Shaping a minibinder for a Rab protein

A tryptophan sits on a strand of the target, a metazoan Ras-related Rab protein, in a site made of strands, helices and loops. Facing it is a helical minibinder of 79 residues. Every structure and outcome here is a computer prediction, with nothing measured in a laboratory.

The target sequence is: MATTYNDDVSTKETSVRNSNTVKEHLYKVLVIGEFGVGKTSIIRRYTEGYFSPNYKLTIGVDFALKSIEWSPSTKVNLQLWDIAGHERFGHMTRVYYKYAIAAIIVFDLSRPATFDSVLKWLEDVNSKVMLSNEQPVPVLLLANKCDIEDSSYEADKLNSFCRDKKFIGWFPTSAKTNQNVDEAMNFLIEHILSLPSGAQQPSEHMSVAHSETNGSGDFDGIEEKDKNTGCCS

The starting binder is: MSRRRRRLSRREVAEALERIAEYLREGRYSDAHRELREAMARMSPVMRRTVVARVLLAAPPTPEEQADRLEELVRELNQ

Modelled complex:
């Protein structure tokens, strides 16, 4: 990294020319998907400080904090929000999605039915949160449990799907073997850091298009696909 | 977690939140996160829910807004 401490000299805070020249970012990122796809396992593998699962029982969501030394001059601080399956697609997801800069949608490669909900999750996110420039937040797709053979067999389909639906990309991941977890997260962070400066802040106002009503029955489709979620668990 | 650590008193919670707000205003977000993790492990379930709802979920993740919300909570705890 050819980063220089001169970048911080232009910030108006003269005290930061010393050890305080490191720029820190603070980002909220959603992690969503059907029950049993391995969301929590991915987050625990990636972070060293997953907050107790008791938070899901008390407030409907768990989260983890990850601090990353991105470069000598840049730290990235992620708040990863793992939304409990019992809270999916309710009106509470608007509360949980608020101010997210990005989302990660996870499905299970060994259970194709978990892929059937990916579009509904994407539509749910896009209807409830956007960047301050009114563009959708970046969404990354994780094809989890890739330690099961044959993941490369579907790569062309996933490439086309992500291109057509405007995901920023996809990765096969395994929390068990730690395959691609760091790489996927680094890809997402690089994308967030590359957003135009006016777009790096989420906007609460842009999560509503006046006629938006979660569960209104317009092309919502969420209730028809909820049978594939962990309602049986 | 079956830890025998003492839950923070109301005053100790306020002091921790105040330090976290100061870290945020100084741009020391990794220090703020470390303090938040430690404090939340020793908060009551009601207090943890309040911090998550009012500071982390409701505010944009700008350091100034989160610090403002923490300071509001500190004032309420000191009443």
């Amino acid at each position: 990294m050819a980063t220089t401490y001169n970048d911080d000299v232009s910030t108006k805070e003269t005290s930061v020319r010393n050890s305080n020249t490191v720029k820190e970012h603070l980002y909220k990122v959603l992690v969503i998907g059907e029950f049993g796809v391995g969301k929590t396992s991915i987050i625990r593998r990636y972070t060293e400080g997953y907050f107790s699962p008791n938070y899901k029982l008390t407030i409907g969501v768990d989260f983890a904090l990850k601090s990353i030394e991105w470069s000598p001059s840049t730290k990235v601080n992620l708040q990863l929000w793992d939304i409990a399956g019992h809270e999916r697609f309710g009106h509470m997801t608007r509360v949980y999605y608020k101010y997210a800069i990005a989302a990660i949608i996870v499905f299970d490669l060994s259970r194709p039915a978990t892929f059937d909900s990916v579009l509904k999750w994407l539509e749910d996110v896009n209807s409830k949160v956007m960047l301050s420039n009114e563009q959708p937040v970046p969404v990354l797709l994780l094809a989890n449990k890739c330690d099961i053979e044959d993941s490369s067999y579907e790569a062309d389909k996933l490439n086309s799907f992500c291109r057509d639906k405007k995901f920023i990309g996809w990765f096969p991941t395994s929390a068990k073997t730690n395959q691609n977890v760091d790489e996927a997260m680094n890809f997402l962070i690089e994308h967030i850091l590359s957003l135009p400066s006016g777009a790096q802040q989420p906007s609460e106002h842009m999560s509503v298009a006046h006629s938006e009503t979660n569960g209104s029955g317009d092309f919502d489709g969420i209730e028809e696909k909820d049978k594939n979620t962990g309602c049986c668990s | 977690m079956s830890r025998r650590r003492r839950r923070l008193s109301r005053r100790e919670v306020a002091e921790a939140l105040e330090r976290i707000a100061e870290y945020l205003r100084e741009g020391r977000y990794s220090d703020a996160h470390r303090e938040l993790r430690e404090a939340m492990a020793r908060m009551s379930p009601v207090m943890r829910r309040t911090v998550v709802a009012r500071v982390l979920l409701a505010a944009p993740p700008t350091p100034e807004e989160q610090a403002d919300r923490l300071e509001e909570l500190v004032r309420e705890l000191n009443q």

The tryptophan is target W81, and binder helix 3 lies against it and target F63. Binder helix 2 meets the strands around target L26, L65 and N77. Each design makes one mutation in the parent sequence, meaning the best binder sequence so far.

What happens with L57Q, in helix 3, where the leucine rests against target W81 and Y96? The design ranks lower, and the parent sequence stays as it is. The binder can no longer be placed with confidence, so its new contacts are unknown. A polar amide is probably a poor substitute for leucine beside these aromatic rings.

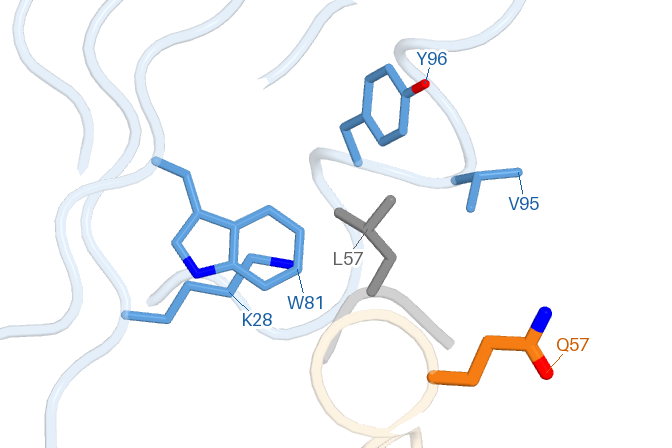
L57Q near target K28, W81, V95 and Y96, with the old side chain gray, the new one orange and target residues blue. Dashes in these pictures mark polar contacts in a single prediction; only those that persist from model to model count as bonds in the text.

How does Y29N fare in helix 2, where the tyrosine lies along target E24, H25, L26 and N77? Predicted binding is reduced. The binder shifts, and asparagine hydrogen-bonds to E24 but reaches none of the others, suggesting that the broad ring is useful for spanning this surface.

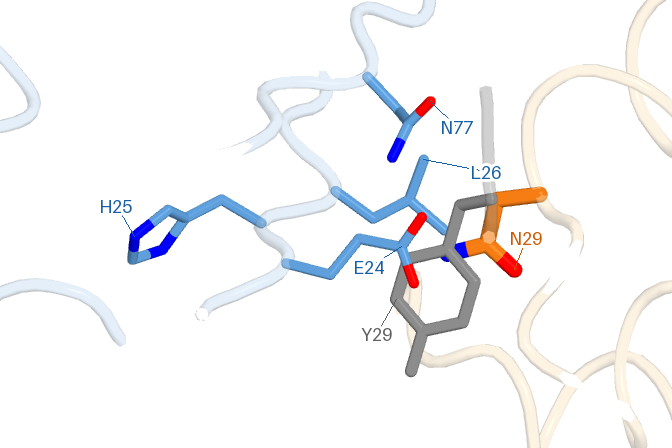
Y29N beside target E24, H25, L26 and N77.

What about T62I, at a loop threonine that only grazes target Q201? This design comes out ahead in the prediction and becomes the parent sequence. The binder adjusts its position, and isoleucine settles against target P202. A larger, nonpolar side chain plausibly suits the proline ring better.

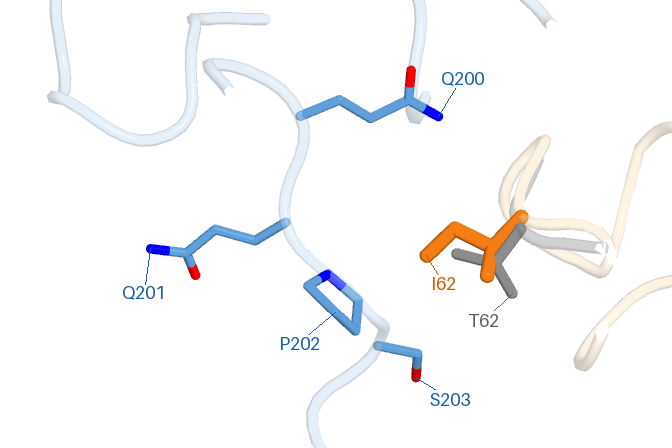
T62I with target Q200, Q201, P202 and S203.

Binder R37, in helix 2, touches target Y50 and hydrogen-bonds to the backbone of target L65. What does R37K do, given that it preserves the charge? It makes a poorer predicted binder. Lysine finds no lasting contact, so the reach and hydrogen-bonding geometry of arginine seem to matter beyond its charge.

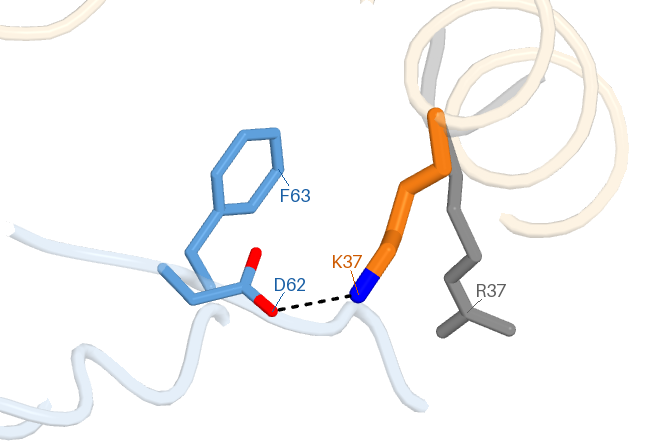
R37K near target D62 and F63.

In helix 3, binder L56 sits against target F63 and W81. What follows from L56F? Predicted binding is improved, and L56F joins T62I in the parent sequence. Phenylalanine keeps both aromatic partners and also reaches target Q79. As the binder shifts, its H33 and Q66 gain hydrogen bonds to Q79, so the benefit may come from both fuller packing and better placement of these polar groups.

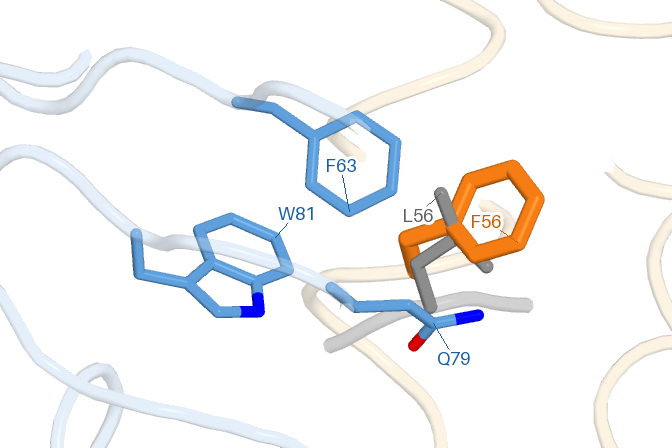
L56F with target F63, Q79 and W81.

Binder H33, in helix 2, now touches target L26, L65 and N77 as well as bonding to Q79. How does H33V compare? It ranks lower. Valine retains L65 and N77 but loses L26 and Q79, probably because it is short and its side chain cannot form a hydrogen bond.

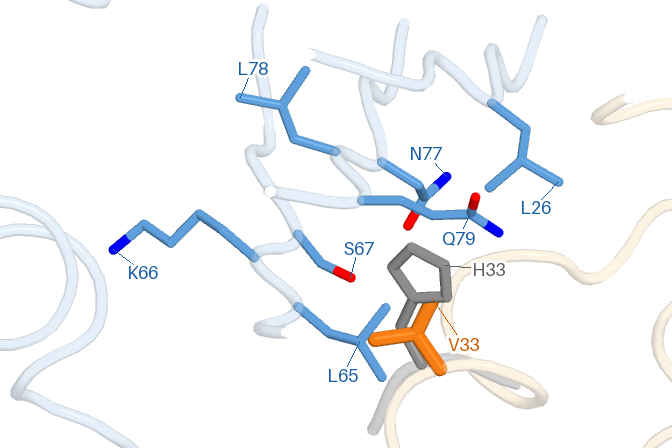
H33V among target L26, L65, N77 and Q79.

What is the effect of R28G, in a loop where the arginine merely brushes target E24? The design falls far behind in the prediction. Glycine makes no stable contact, the binder moves, and its Y29 and H33 both lose target L26. The old contact hardly explains so large an effect, but glycine may loosen the loop that positions helix 2.

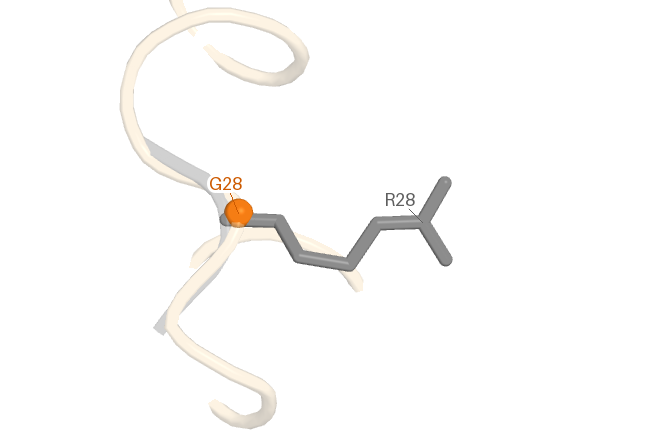
R28G, with no target residue close enough to be drawn.

And S9T, at a loop serine with no regular partner on the target? Predicted binding is essentially unchanged, and the parent sequence keeps serine. Although the binder shifts, threonine also stays out of the interface, where an extra methyl group presumably matters little.

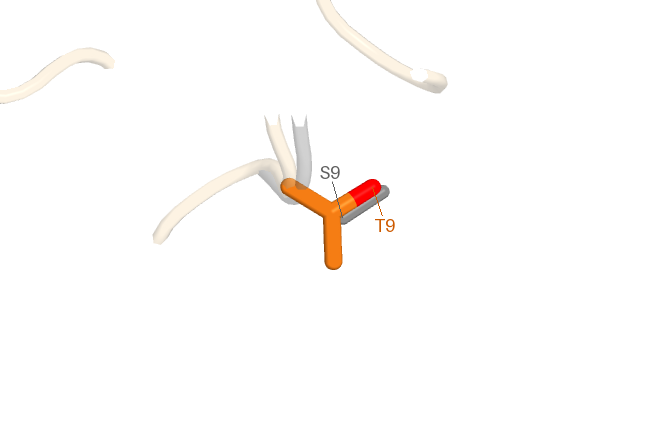
S9T, with no target residue in drawing range.

Binder Y29 still spans target E24, H25, L26 and N77. What happens when Y29H puts a different ring there? The design ranks far lower. Histidine keeps the backbone hydrogen bond with E24 and touches N77, but, like asparagine, it loses H25 and L26. That shared loss is a likely cause, though the contacts do not explain why histidine costs more.

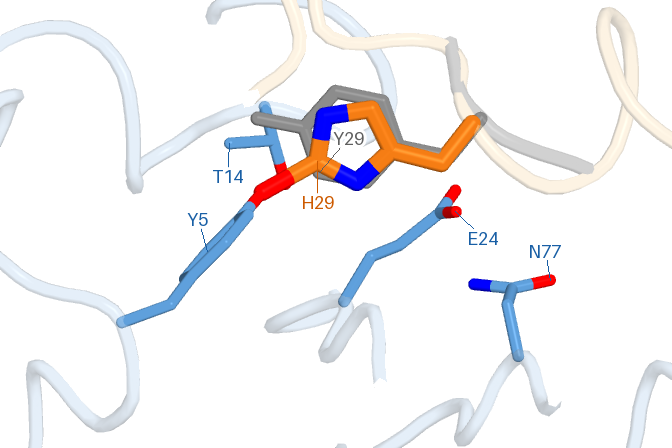
Y29H with target Y5, T14, E24 and N77.

Binder P61, in the loop after helix 3, leans on target K28 and Y99. What comes of P61E, which puts a negative charge near that lysine? The result is a far poorer predicted binder. Glutamate touches the same residues without forming a salt bridge, while the binder shifts and its H33 loses the bond to target Q79. The rigidity of proline may help hold the wider interface in place.

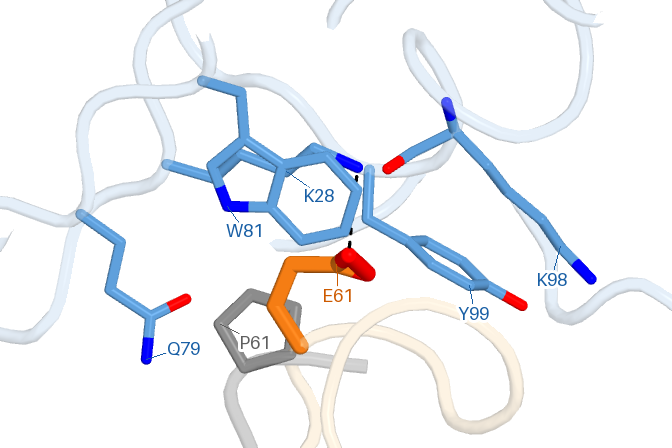
P61E near target K28, Q79, W81, K98 and Y99.

How does F56I compare, with isoleucine replacing the ring that meets target F63, Q79 and W81? Predicted binding is greatly reduced, and no reliable placement of the binder emerges. Leucine, phenylalanine and isoleucine are all hydrophobic, so shape probably separates them. Isoleucine branches close to the backbone, which may fit badly in this helix and against these rings.

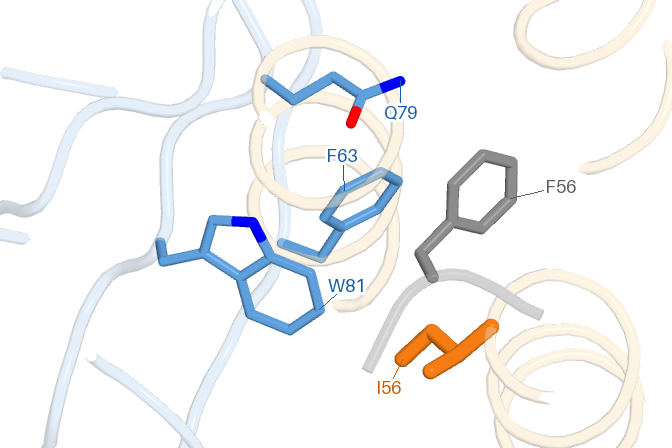
F56I alongside target F63, Q79 and W81.

What about H33L, which puts a longer nonpolar side chain than valine where histidine meets target L26, L65, N77 and Q79? It comes out far behind in the prediction. Leucine preserves all of these partners except Q79, which points to the value of histidine's hydrogen bond. Why it fares worse than valine is unclear from the contacts.

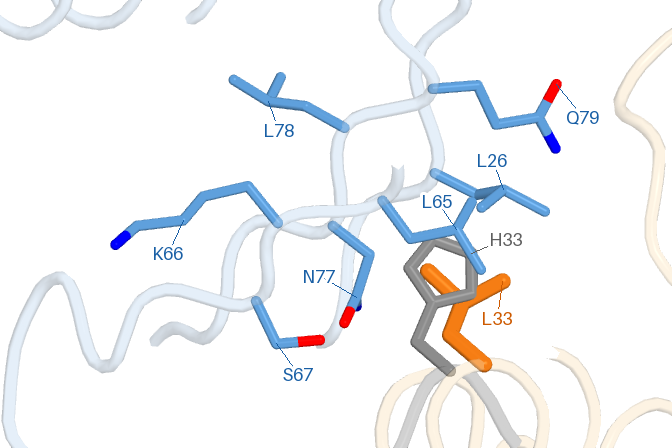
H33L among target L26, L65, N77 and Q79.

Binder Q66, in helix 4, also hydrogen-bonds to target Q79. What does shortening it by one carbon through Q66N do? The design ranks lower. Asparagine only skims target L26 and Q79, apparently too short to make the bond. The shifted binder gains a salt bridge from its R37 to target E48, but its Y29 loses target H25 and L26.

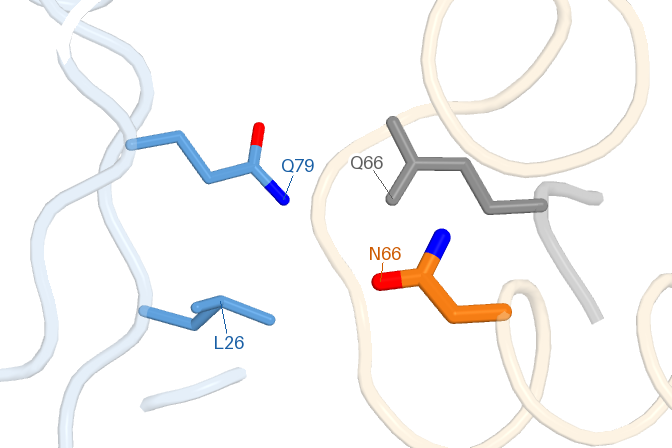
Q66N beside target L26 and Q79.

What if Q66R instead puts a longer, charged side chain in place of the glutamine bonded to target Q79? Predicted binding is sharply reduced. Arginine still bonds to Q79, so that bond alone is not enough. The binder moves and its P61 loses target K28, perhaps because the extra bulk or charge is hard to accommodate.

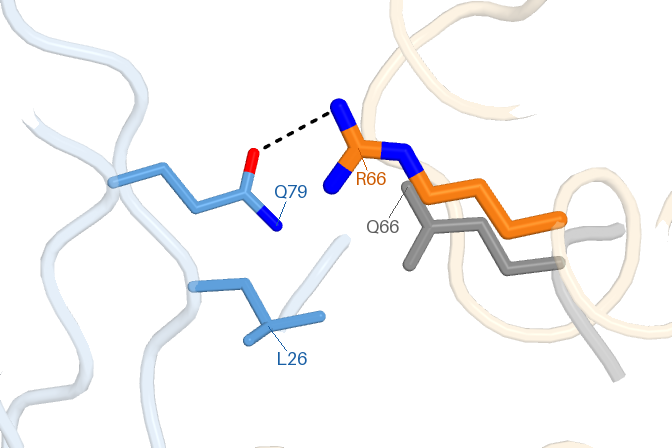
Q66R beside target L26 and Q79.

How does H33R fare, with a long hydrogen-bond donor replacing the histidine among target L26, L65, N77 and Q79? It is a far poorer predicted binder. Its placement is too uncertain for contacts to be read. Together with valine and leucine, arginine suggests that this position suits a side chain that is both compact and polar.

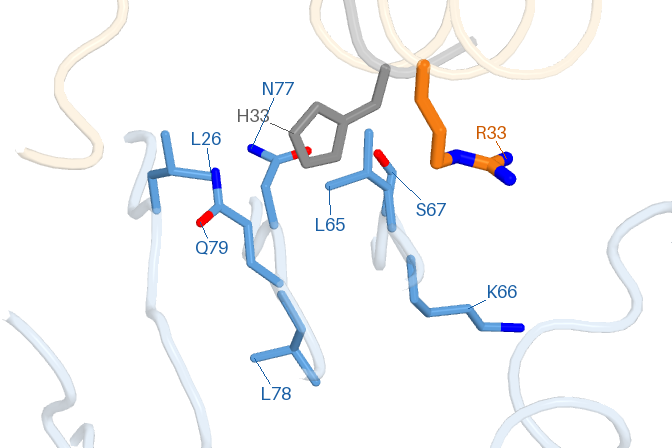
H33R among target L26, L65, N77 and Q79.

What happens with P60G, at a loop proline that rests on target Y99? The design ranks higher, and the mutation enters the parent sequence. Glycine makes only glancing contact with target Q79 and Y99, and binder H33 loses target L26, so the contacts do not explain the gain. A freer backbone here may let the neighboring loop residues settle more comfortably.

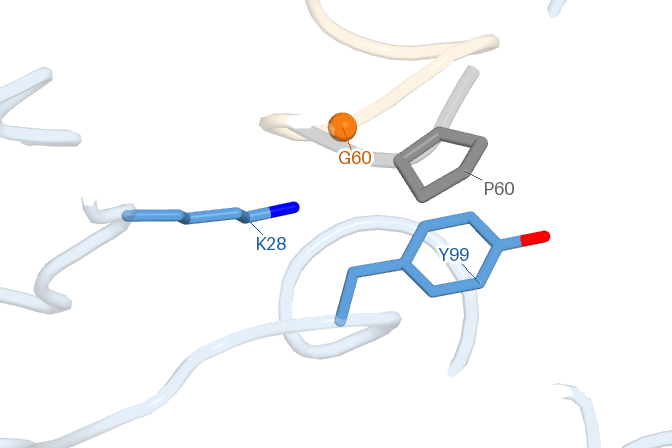
P60G near target K28 and Y99.

The best design overall carries L56F+P60G+T62I. It ranks far higher than the starting binder, and its interface is predicted with confidence.

Its sequence is: MSRRRRRLSRREVAEALERIAEYLREGRYSDAHRELREAMARMSPVMRRTVVARVFLAAGPIPEEQADRLEELVRELNQ

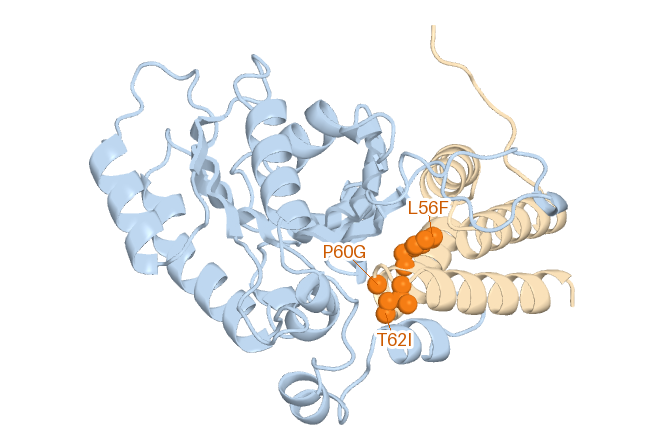
The whole final complex, with the target pale blue, the binder pale orange and the changes L56F+P60G+T62I marked by orange spheres.

Against this target, the predictions favor a hydrophobic face on binder helix 3. Binder V52 and an aromatic F56 cover target F63 and W81, while binder L57 meets target W81, V95 and Y96. They disfavor isoleucine at position 56 and polar glutamine at position 57.

Along the target's strands, they favor side chains with a particular shape and reach. On the binder, that means a broad tyrosine at 29 across target E24, L26 and N77, a histidine at 33 bonding to target Q79, and an arginine at 37 reaching the backbone of target L65. Glutamine is preferred at binder position 66, although its bond to Q79 is not among the final design's main contacts. Even conservative mutations such as R37K and Q66N reduce predicted binding.

In the loop after helix 3, the predictions favor glycine at 60, proline at 61 against target L26, K28 and Y99, and a nonpolar isoleucine at 62 against target Y99 and P202. Flexibility appears to help only in the right place: the predictions argue against glycine at binder position 28 and glutamate in place of binder P61, even though neither mutation changes much about its own contacts.